# Covering the Strand Face of an H-type Lectin Domain

## Which surface does the binder cover?

The target is an H-type lectin domain-containing protein from the bacterium Corallococcus, and the sequence here may be one domain of it. The binder is a minibinder of 70 residues. No laboratory measurements inform this page: the structures and the effects on binding are all computational predictions.

Target sequence: MADVNPNEIRSSKDVPNIPVGESNRIVEAGGLTIRMGTIYAGGVTAANSPRVIPVRFGKRFASPPAVHLAVVSFDISGSSHRLGMSVMEVYDDSCVIHVSTWADTVIHGVWANWMAIGG

Starting binder sequence: REKIVISVSAENPDPRDLLLAQSVATIGAALQGFSREQLEIIKDFLEEYFERILRSSGSRLRFRISVERD

Modelled complex:
Amino acid sequence: MADVNPNEIRSSKDVPNIPVGESNRIVEAGGLTIRMGTIYAGGVTAANSPRVIPVRFGKRFASPPAVHLAVVSFDISGSSHRLGMSVMEVYDDSCVIHVSTWADTVIHGVWANWMAIGG
Amino acid sequence: REKIVISVSAENPDPRDLLLAQSVATIGAALQGFSREQLEIIKDFLEEYFERILRSSGSRLRFRISVERD
Repeated sequence: MADVNPNEIRSSKDVPNIPVGESNRIVEAGGLTIRMGTIYAGGVTAANSPRVIPVRFGKRFASPPAVHLAVVSFDISGSSHRLGMSVMEVYDDSCVIHVSTWADTVIHGVWANWMAIGG
Repeated sequence: REKIVISVSAENPDPRDLLLAQSVATIGAALQGFSREQLEIIKDFLEEYFERILRSSGSRLRFRISVERD
């Protein structure tokens, strides 16, 4: 993982030299492929303005892979920390990530790692 | 037939811990159709990967991953 303070990243150009949606770690063994990378959801996400972020795996799997998403850091204001983040449609070579919130919460940024596992 | 089982726990989790816990706990359900050999490879990788993520985010989460017979 690059030496970046997640609390200081506010836009895609502030993200380290790991391209959004590309893998920076690959496992090829036993008929498995594991790829991973980082995403950043900048800009403002509020109750009525969710974000949709495409991710490309950098490889076409034989069938849609298992996708794991792990939040690294977030910048949230409001009376409570309300973060919705999920993997939506998963394709052989890509997926879509949904970022949402509700009530008075505002998300100013979310950094997350993704990982795709398949063959 | 084998499957991956992941147990996750935390004392007084913050919102980030809760999202990480859900992410960790749900990956096992998506890992269908793999042989035992493949699941052992996936388990070893997931252990290293999750330990790295949790450590770098300062999380209080604990997890245990096993390959179990169905």

The surface in question is mostly the exposed face of target β-strands. Much of it is oily: V27, A29, L32, I34 and M36 on one stretch, A66, V67, L69, A70, V71 and V72 on another, and W114, M115 and I117 on a third. Polar groups interrupt the grease, notably N24, R25, H68 and N113. Loops carrying P16, I18, G30, G31, H81 and L83 border it. A binder here has to match oily patches while giving the polar groups partners.

Each design below is compared with the current lead, the best design so far. The starting binder is the first lead, and the model does not place it reliably on the target, so its contacts cannot be described.

## R52S

I wonder if you could help me understand the effect of R52S on how well the binder recognises the target. The edit replaces a long, positively charged side chain on helix 2 with a small polar one.

Result: Recognition is predicted to look essentially the same, and the current lead stays as it is. Neither version has a reliable modelled position on the target, so no contact explains the tie.

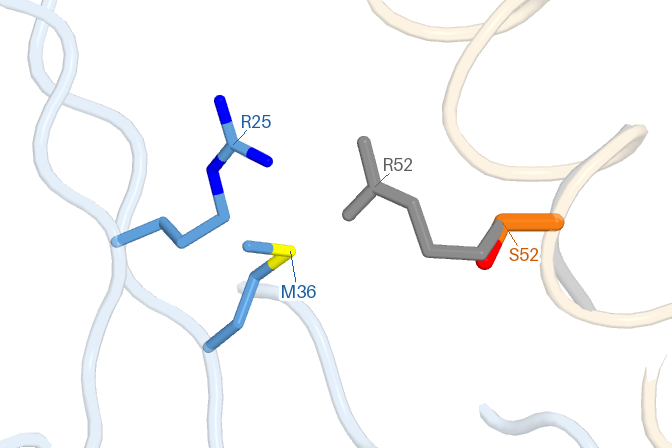
Close-up of R52S, with the old side chain in gray, the new one in orange and target residues R25 and M36 in blue. Dashes in these pictures mark polar contacts in a single prediction; a bond that most other predictions lack is treated as absent in the text.

## F45Y

How would F45Y change the interaction with the target? The edit keeps an aromatic ring on helix 2 and adds a hydroxyl group.

Result: It is predicted to weaken it, so F45 stays in the lead. The model gives no dependable contacts before or after. A polar hydroxyl may be unwelcome if this position faces oily surroundings, but that is only an inference.

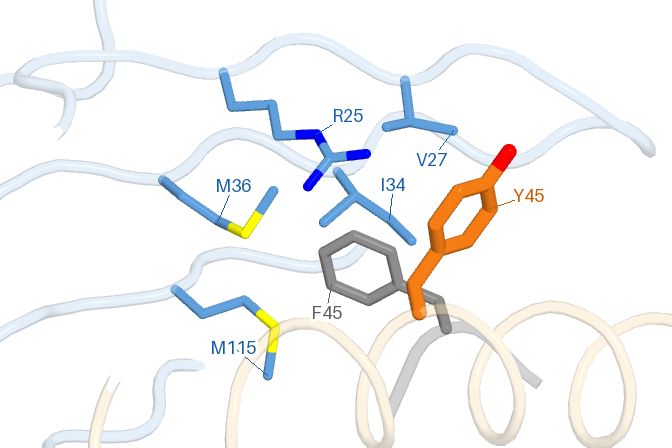
Close-up of F45Y near target residues V27, I34, M36 and M115.

## V24M/I42D/R52K

Suppose V24M/I42D/R52K were present. Would this binder become a poorer binder of the target? V24M lengthens an oily side chain on helix 1, I42D puts a negative charge in place of an oily group on helix 2, and R52K keeps a positive charge on helix 2.

Result: Yes, a poorer one, by prediction, and none of the edits is carried forward. With no reliable placement for either design, contacts cannot show why. I42D is the most drastic change in chemistry, but the three edits arrive together and the blame cannot be divided.

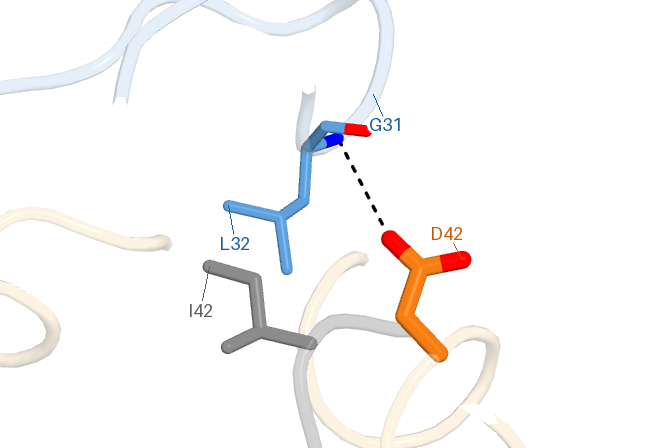
Close-up of I42D, with the old binder laid onto the new pose, near target residues G31 and L32.

## S57T

I wonder if you could help me understand the effect of S57T on how well the binder recognises the target. The edit adds one methyl group to a small polar side chain near the end of helix 2.

Result: Recognition is expected to look essentially the same, and the lead keeps S57. Contacts are unresolved on both sides of the comparison. The change is chemically modest, which fits a modest effect.

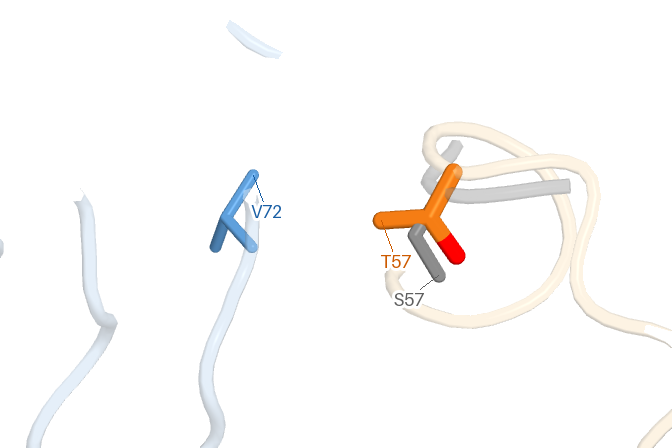
Close-up of S57T near target residue V72.

## A30W

How would A30W change the interaction with the target? The edit swaps one of the smallest side chains for the largest, on helix 1.

Result: It is predicted to weaken it, so A30 remains in the lead. No dependable contacts are available to compare. The bulk of tryptophan may simply be hard to fit here.

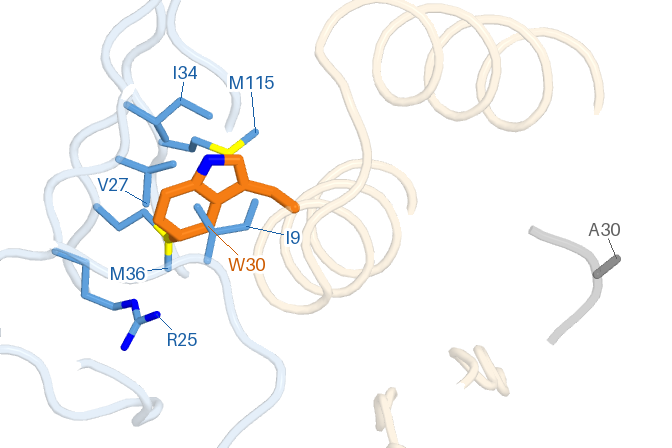
Close-up of A30W, with the old binder laid onto the new pose, near target residues V27, I34, M36 and M115.

## S23V

Suppose S23V were present. Would this binder become a poorer binder of the target? The edit turns a small polar side chain on helix 1 into an oily one.

Result: Yes, a poorer one, according to the prediction, and S23 stays. The model still offers no reliable contacts. Valine cannot form the side-chain hydrogen bonds that serine can, which may matter here.

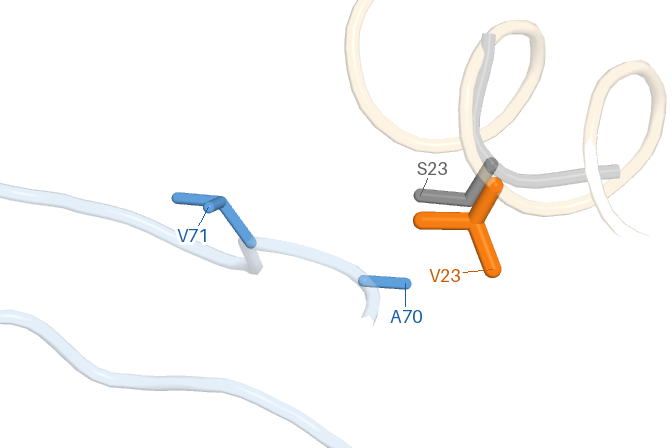
Close-up of S23V, with the old binder laid onto the new pose, near target residues A70 and V71.

## A30L/F45V/I53T

I wonder if you could help me understand the effect of A30L/F45V/I53T on how well the binder recognises the target. A30L enlarges an oily side chain on helix 1, F45V shrinks one on helix 2, and I53T makes an oily position on helix 2 partly polar.

Result: Recognition is predicted to improve, and all three edits enter the current lead. The model now places the binder with confidence. L30 rests against the target's H68, V45 sits against I34 and M36, and T53 hydrogen-bonds to N113. These contacts suit their partners, oily against oily and polar against polar, but the edits come as a set and none can be credited alone.

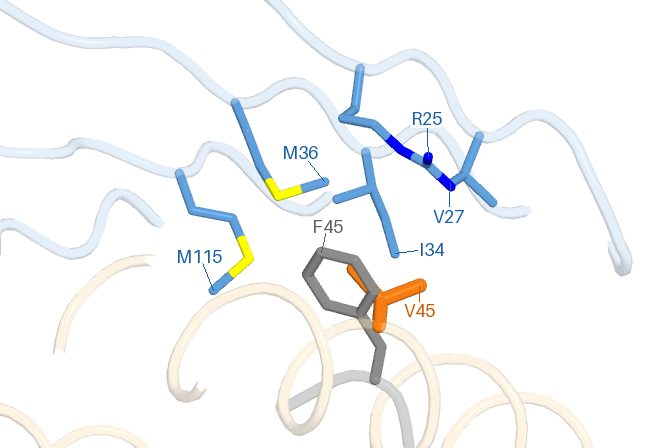
Close-up of F45V near target residues V27, I34, M36 and M115.

## S23R/I27G/R52N

How would S23R/I27G/R52N change the interaction with the target? S23R brings a long positive charge to helix 1, I27G strips a side chain from helix 1, and R52N swaps a charged side chain on helix 2 for a shorter neutral one.

Result: It is predicted to weaken it greatly, and the lead is kept whole. In the lead, S23 hydrogen-bonds to H68 through its backbone and touches A70, I27 packs against H68, and R52 only grazes M36. The edited binder has no reliable placement. Losing the oily side chain of I27 probably contributes, though its share cannot be separated from the others.

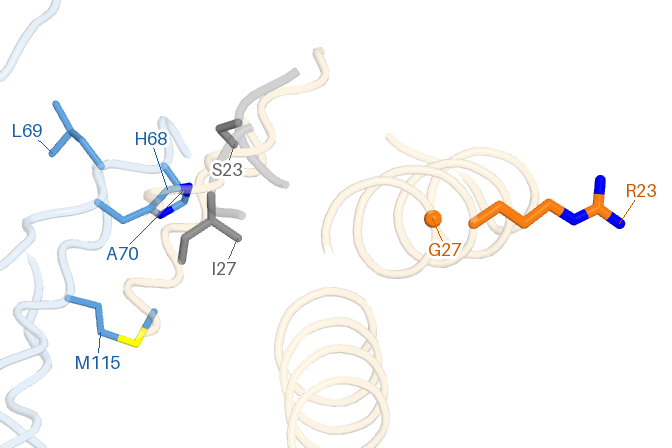
Close-up of S23R and I27G, with the variant laid onto the earlier design's pose, near target residues H68, L69, A70 and M115.

## Y49L

Suppose Y49L were present. Would this binder become a poorer binder of the target? The edit, on helix 2, replaces an aromatic side chain bearing a hydroxyl with a purely oily one.

Result: Yes, a poorer one, as modelled, so Y49 stays. In the lead, Y49 lies against M36, N113, W114 and M115, and hydrogen-bonds to H68 and to the backbone of N113. With leucine, the model loses confidence in the placement. Leucine can offer grease but no side-chain hydrogen bond, a likely reason for the loss.

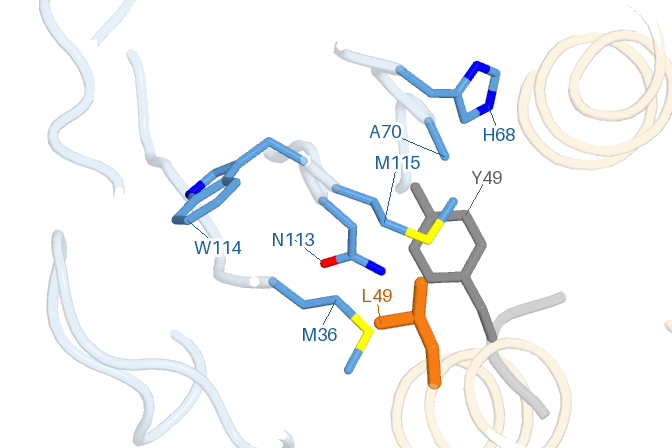
Close-up of Y49L near target residues M36, H68, N113, W114 and M115.

## L30N/I41R/T53V

I wonder if you could help me understand the effect of L30N/I41R/T53V on how well the binder recognises the target. L30N makes an oily position on helix 1 polar, I41R puts a positive charge on an oily position of helix 2, and T53V removes a hydroxyl from helix 2.

Result: Recognition is predicted to suffer badly, and none of the edits is kept. Before them, L30 packs against H68, I41 against A29 and L32, and T53 hydrogen-bonds to N113. Afterwards there is no dependable placement. Each edit mismatches the contact it replaces, but the damage cannot be assigned to any one of them.

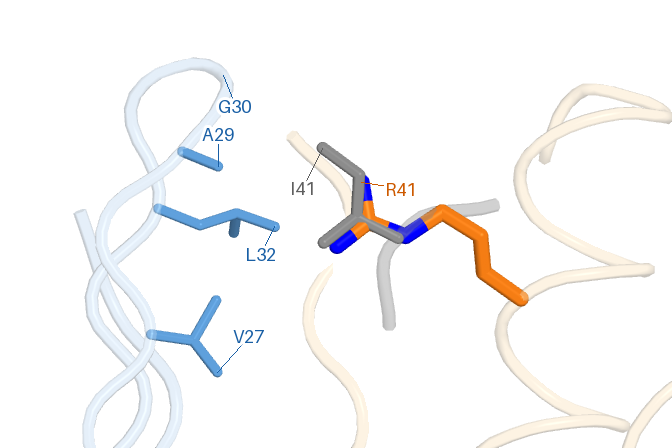
Close-up of I41R, with the variant laid onto the earlier design's pose, near target residues V27, A29, G30 and L32.

## S56Q

How would S56Q change the interaction with the target? The edit lengthens a polar side chain near the end of helix 2.

Result: It is predicted to strengthen it greatly, and Q56 joins the current lead. S56 makes only slight contact with V72. Q56 instead packs against I18 and hydrogen-bonds to N113, while Y49 gives up its contact with M36. The likely benefit is reach: glutamine is long enough to touch a loop and still has a polar end for N113.

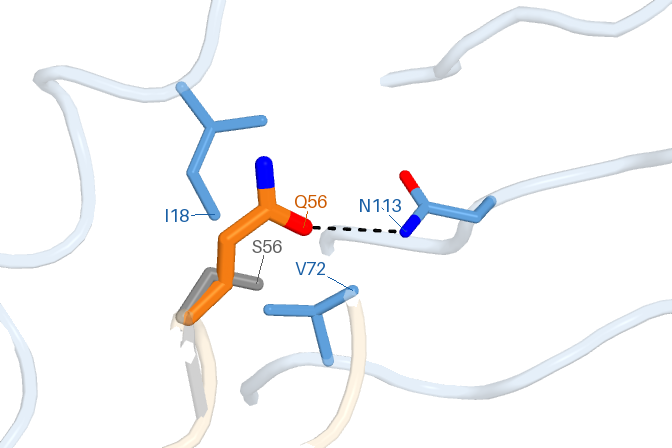
Close-up of S56Q, with the old binder laid onto the new pose, near target residues I18, V72 and N113.

## L46D

Suppose L46D were present. Would this binder become a poorer binder of the target? The edit puts a negative charge in place of an oily side chain on helix 2.

Result: Yes, a much poorer one, by prediction, and L46 stays. L46 packs against M115. D46 still touches M115 and gains a hydrogen bond to H68, yet the whole binder shifts. L20, F50 and T53 pick up contacts with F74, A70 and V72, while S23 and L30 lose H68 and Y49 loses W114. A charge set against oily M115 is probably costly, and the new hydrogen bond does not make up for it.

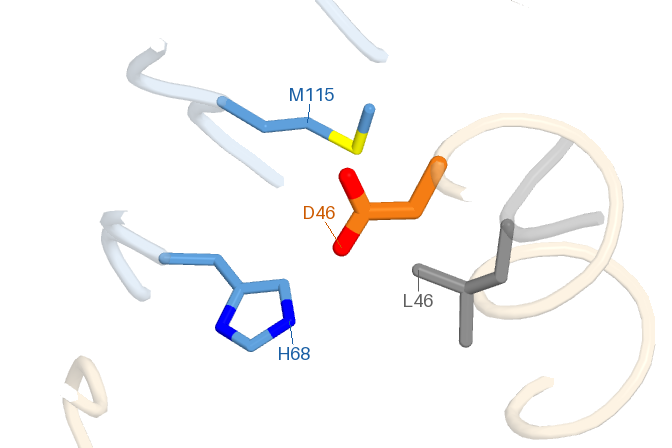
Close-up of L46D near target residues H68 and M115.

## I27V

I wonder if you could help me understand the effect of I27V on how well the binder recognises the target. The edit trims an oily side chain on helix 1 by one carbon.

Result: Recognition is predicted to improve, and V27 enters the lead. Both side chains pack against H68, so the listed contacts do not explain the gain. A slightly smaller oily group may fit more comfortably.

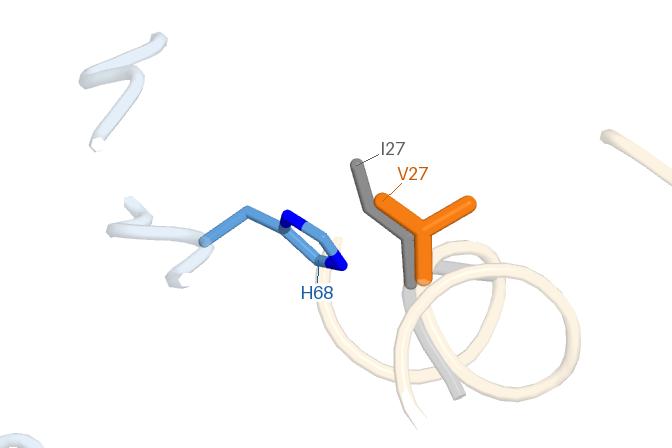
Close-up of I27V near target residue H68.

## Q56L

How would Q56L change the interaction with the target? The edit keeps a fairly large side chain on helix 2 but removes its polar end.

Result: It is predicted to weaken it, so Q56 remains. Q56 packs against I18 and hydrogen-bonds to N113, whereas L56 makes only slight contact with P19, V72 and N113. Leucine's side chain cannot hydrogen-bond, so N113 probably loses a suitable partner.

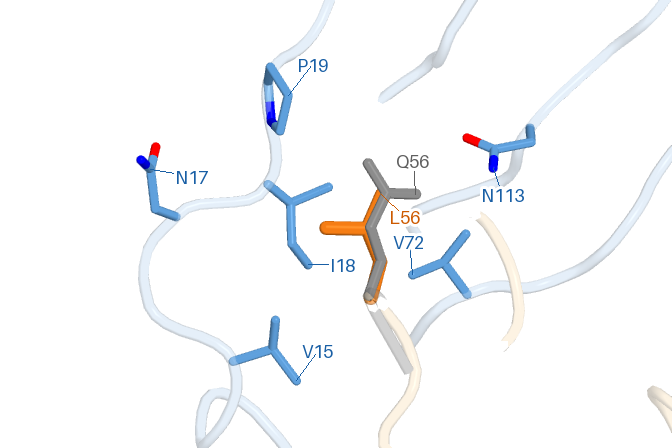
Close-up of Q56L near target residues I18, P19, V72 and N113.

## Q38I

Suppose Q38I were present. Would this binder become a poorer binder of the target? The edit replaces a polar side chain on helix 2 with an oily, branched one.

Result: Yes, a much poorer one, as predicted, and Q38 stays in the lead. Q38 hydrogen-bonds to the backbone of G30 and packs against L32. I38 only brushes A29, G30 and L32. Nearby, F34 loses I117 and I41 loses A29 and L32, while L30 gains A66. Isoleucine cannot replace the hydrogen bond to G30, which is a likely part of the cost.

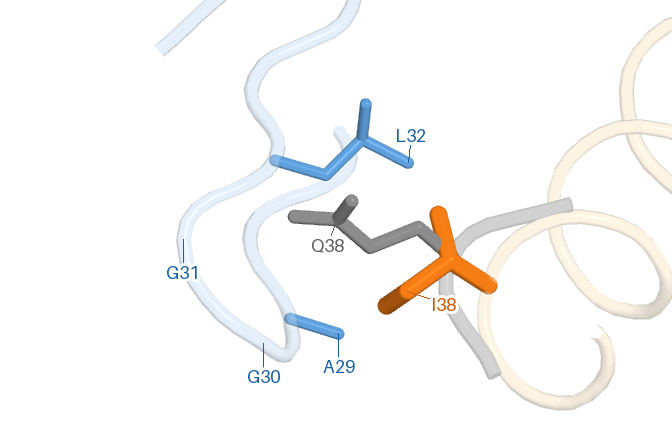
Close-up of Q38I near target residues A29, G30, G31 and L32.

## F34K

I wonder if you could help me understand the effect of F34K on how well the binder recognises the target. The edit exchanges an aromatic side chain, in the loop between the helices, for a positively charged one.

Result: Recognition is predicted to suffer, and F34 is retained. F34 packs against L32 and I117, while K34 keeps only L32. L30 gains contact with A66, and Y49 gains a hydrogen bond to the backbone of H68, but these do not rescue the design. A charged side chain is probably a poor substitute beside oily I117.

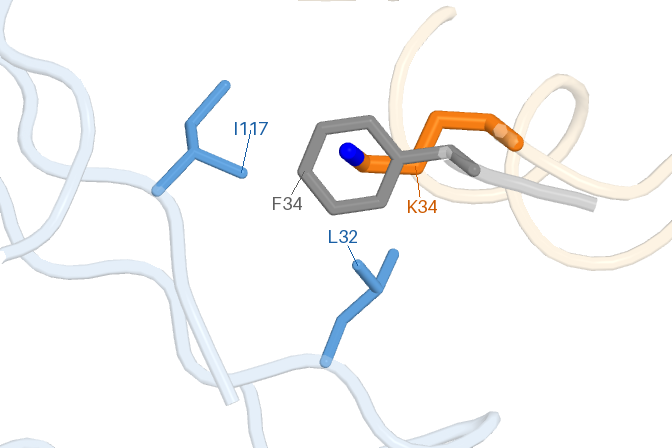
Close-up of F34K near target residues L32 and I117.

## L30K

How would L30K change the interaction with the target? The edit turns an oily position on helix 1 into a long, positively charged one.

Result: It is predicted to weaken it, so L30 stays. L30 packs against H68. K30 hydrogen-bonds to the backbone of V67 instead, and Q56 loses its contact with I18. The new hydrogen bond apparently does not repay the lost oily packing.

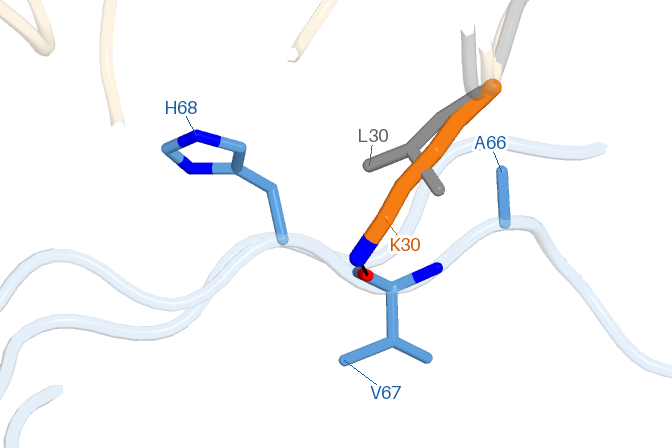
Close-up of L30K near target residues A66, V67 and H68.

## S23Q

Suppose S23Q were present. Would this binder become a poorer binder of the target? The edit lengthens a polar side chain on helix 1.

Result: No, a better one, by prediction, and Q23 joins the current lead. The backbone hydrogen bond from position 23 to H68 persists. Q23 also packs against A70, and its side chain hydrogen-bonds to the backbone of V71. Elsewhere R16 gains V71, L19 gains M85, and Y49 gains a hydrogen bond to the backbone of H68. The extra length, with polarity kept, probably lets this position do more.

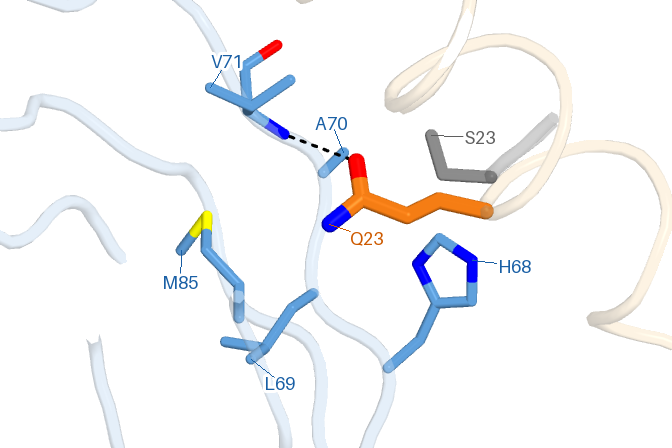
Close-up of S23Q near target residues H68, L69, A70, V71 and M85.

## L31F

I wonder if you could help me understand the effect of L31F on how well the binder recognises the target. The edit puts a larger aromatic side chain in the loop between the helices.

Result: Recognition is predicted to suffer, and L31 stays. L31 barely reaches I117. F31 packs against it, but F34 loses that same contact, while Y49 gains A70. The new ring seems to displace a useful neighbour rather than add to it.

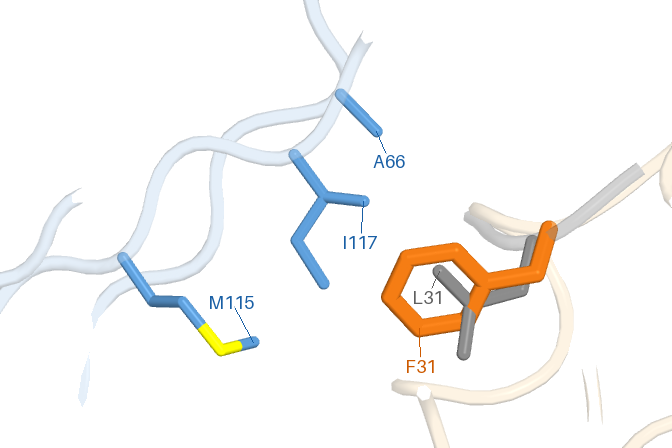
Close-up of L31F near target residues A66, M115 and I117.

## Which design leads at the end?

The best design overall is the lead that S23Q produces. It carries S23Q, I27V, A30L, F45V, I53T and S56Q, and is predicted to bind far better than the starting binder, in a confident pose.

Final binder sequence: REKIVISVSAENPDPRDLLLAQQVATVGALLQGFSREQLEIIKDVLEEYFERTLRQSGSRLRFRISVERD

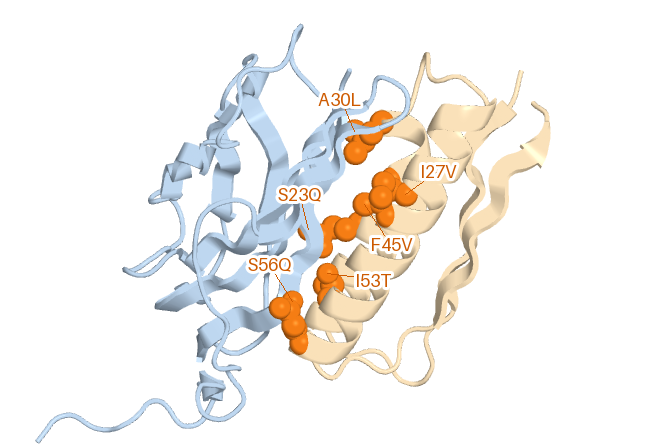
The whole final complex, with the target in pale blue, the binder in pale orange and the side chains that differ from the start as orange spheres.

## What does this target want from a binder?

The predictions favor two helices that lay oily side chains on the strands and place polar ones where the target offers hydrogen bonds.

On helix 2, Y49 is central: it combines an aromatic surface for M36, W114 and M115 with hydrogen bonds to H68 and N113, and leucine is a predicted loss. L46 should stay oily against M115. I41 and I42 face A29, L32 and I117, where oily groups look suitable, though the charges tried there came with other edits. V45 sits against I34, but it arrived in a group, so its own value is unproven.

Polar positions need length as well as polarity. Q56 outperforms both shorter serine and oily leucine in the predictions, and Q38 outperforms isoleucine beside G30. On helix 1, Q23 does better than serine, and valine did worse there in the starting binder. T53 partners N113, but it was never tested alone.

Position 27 favors a modest oily group, valine over isoleucine. At position 30, leucine is preferred to lysine; tryptophan lost to alanine earlier. In the loop, F34 should stay aromatic rather than charged, and L31 should not grow into phenylalanine.

Some places look tolerant: R52S and S57T changed little, although both were tried before the model had a reliable pose. The main things to avoid are charges against the oily strands, oily replacements for glutamines that hydrogen-bond, and added bulk that pushes a useful neighbour aside. A new hydrogen bond alone is no guarantee: L46D and L30K each gain one and are still predicted to bind less well.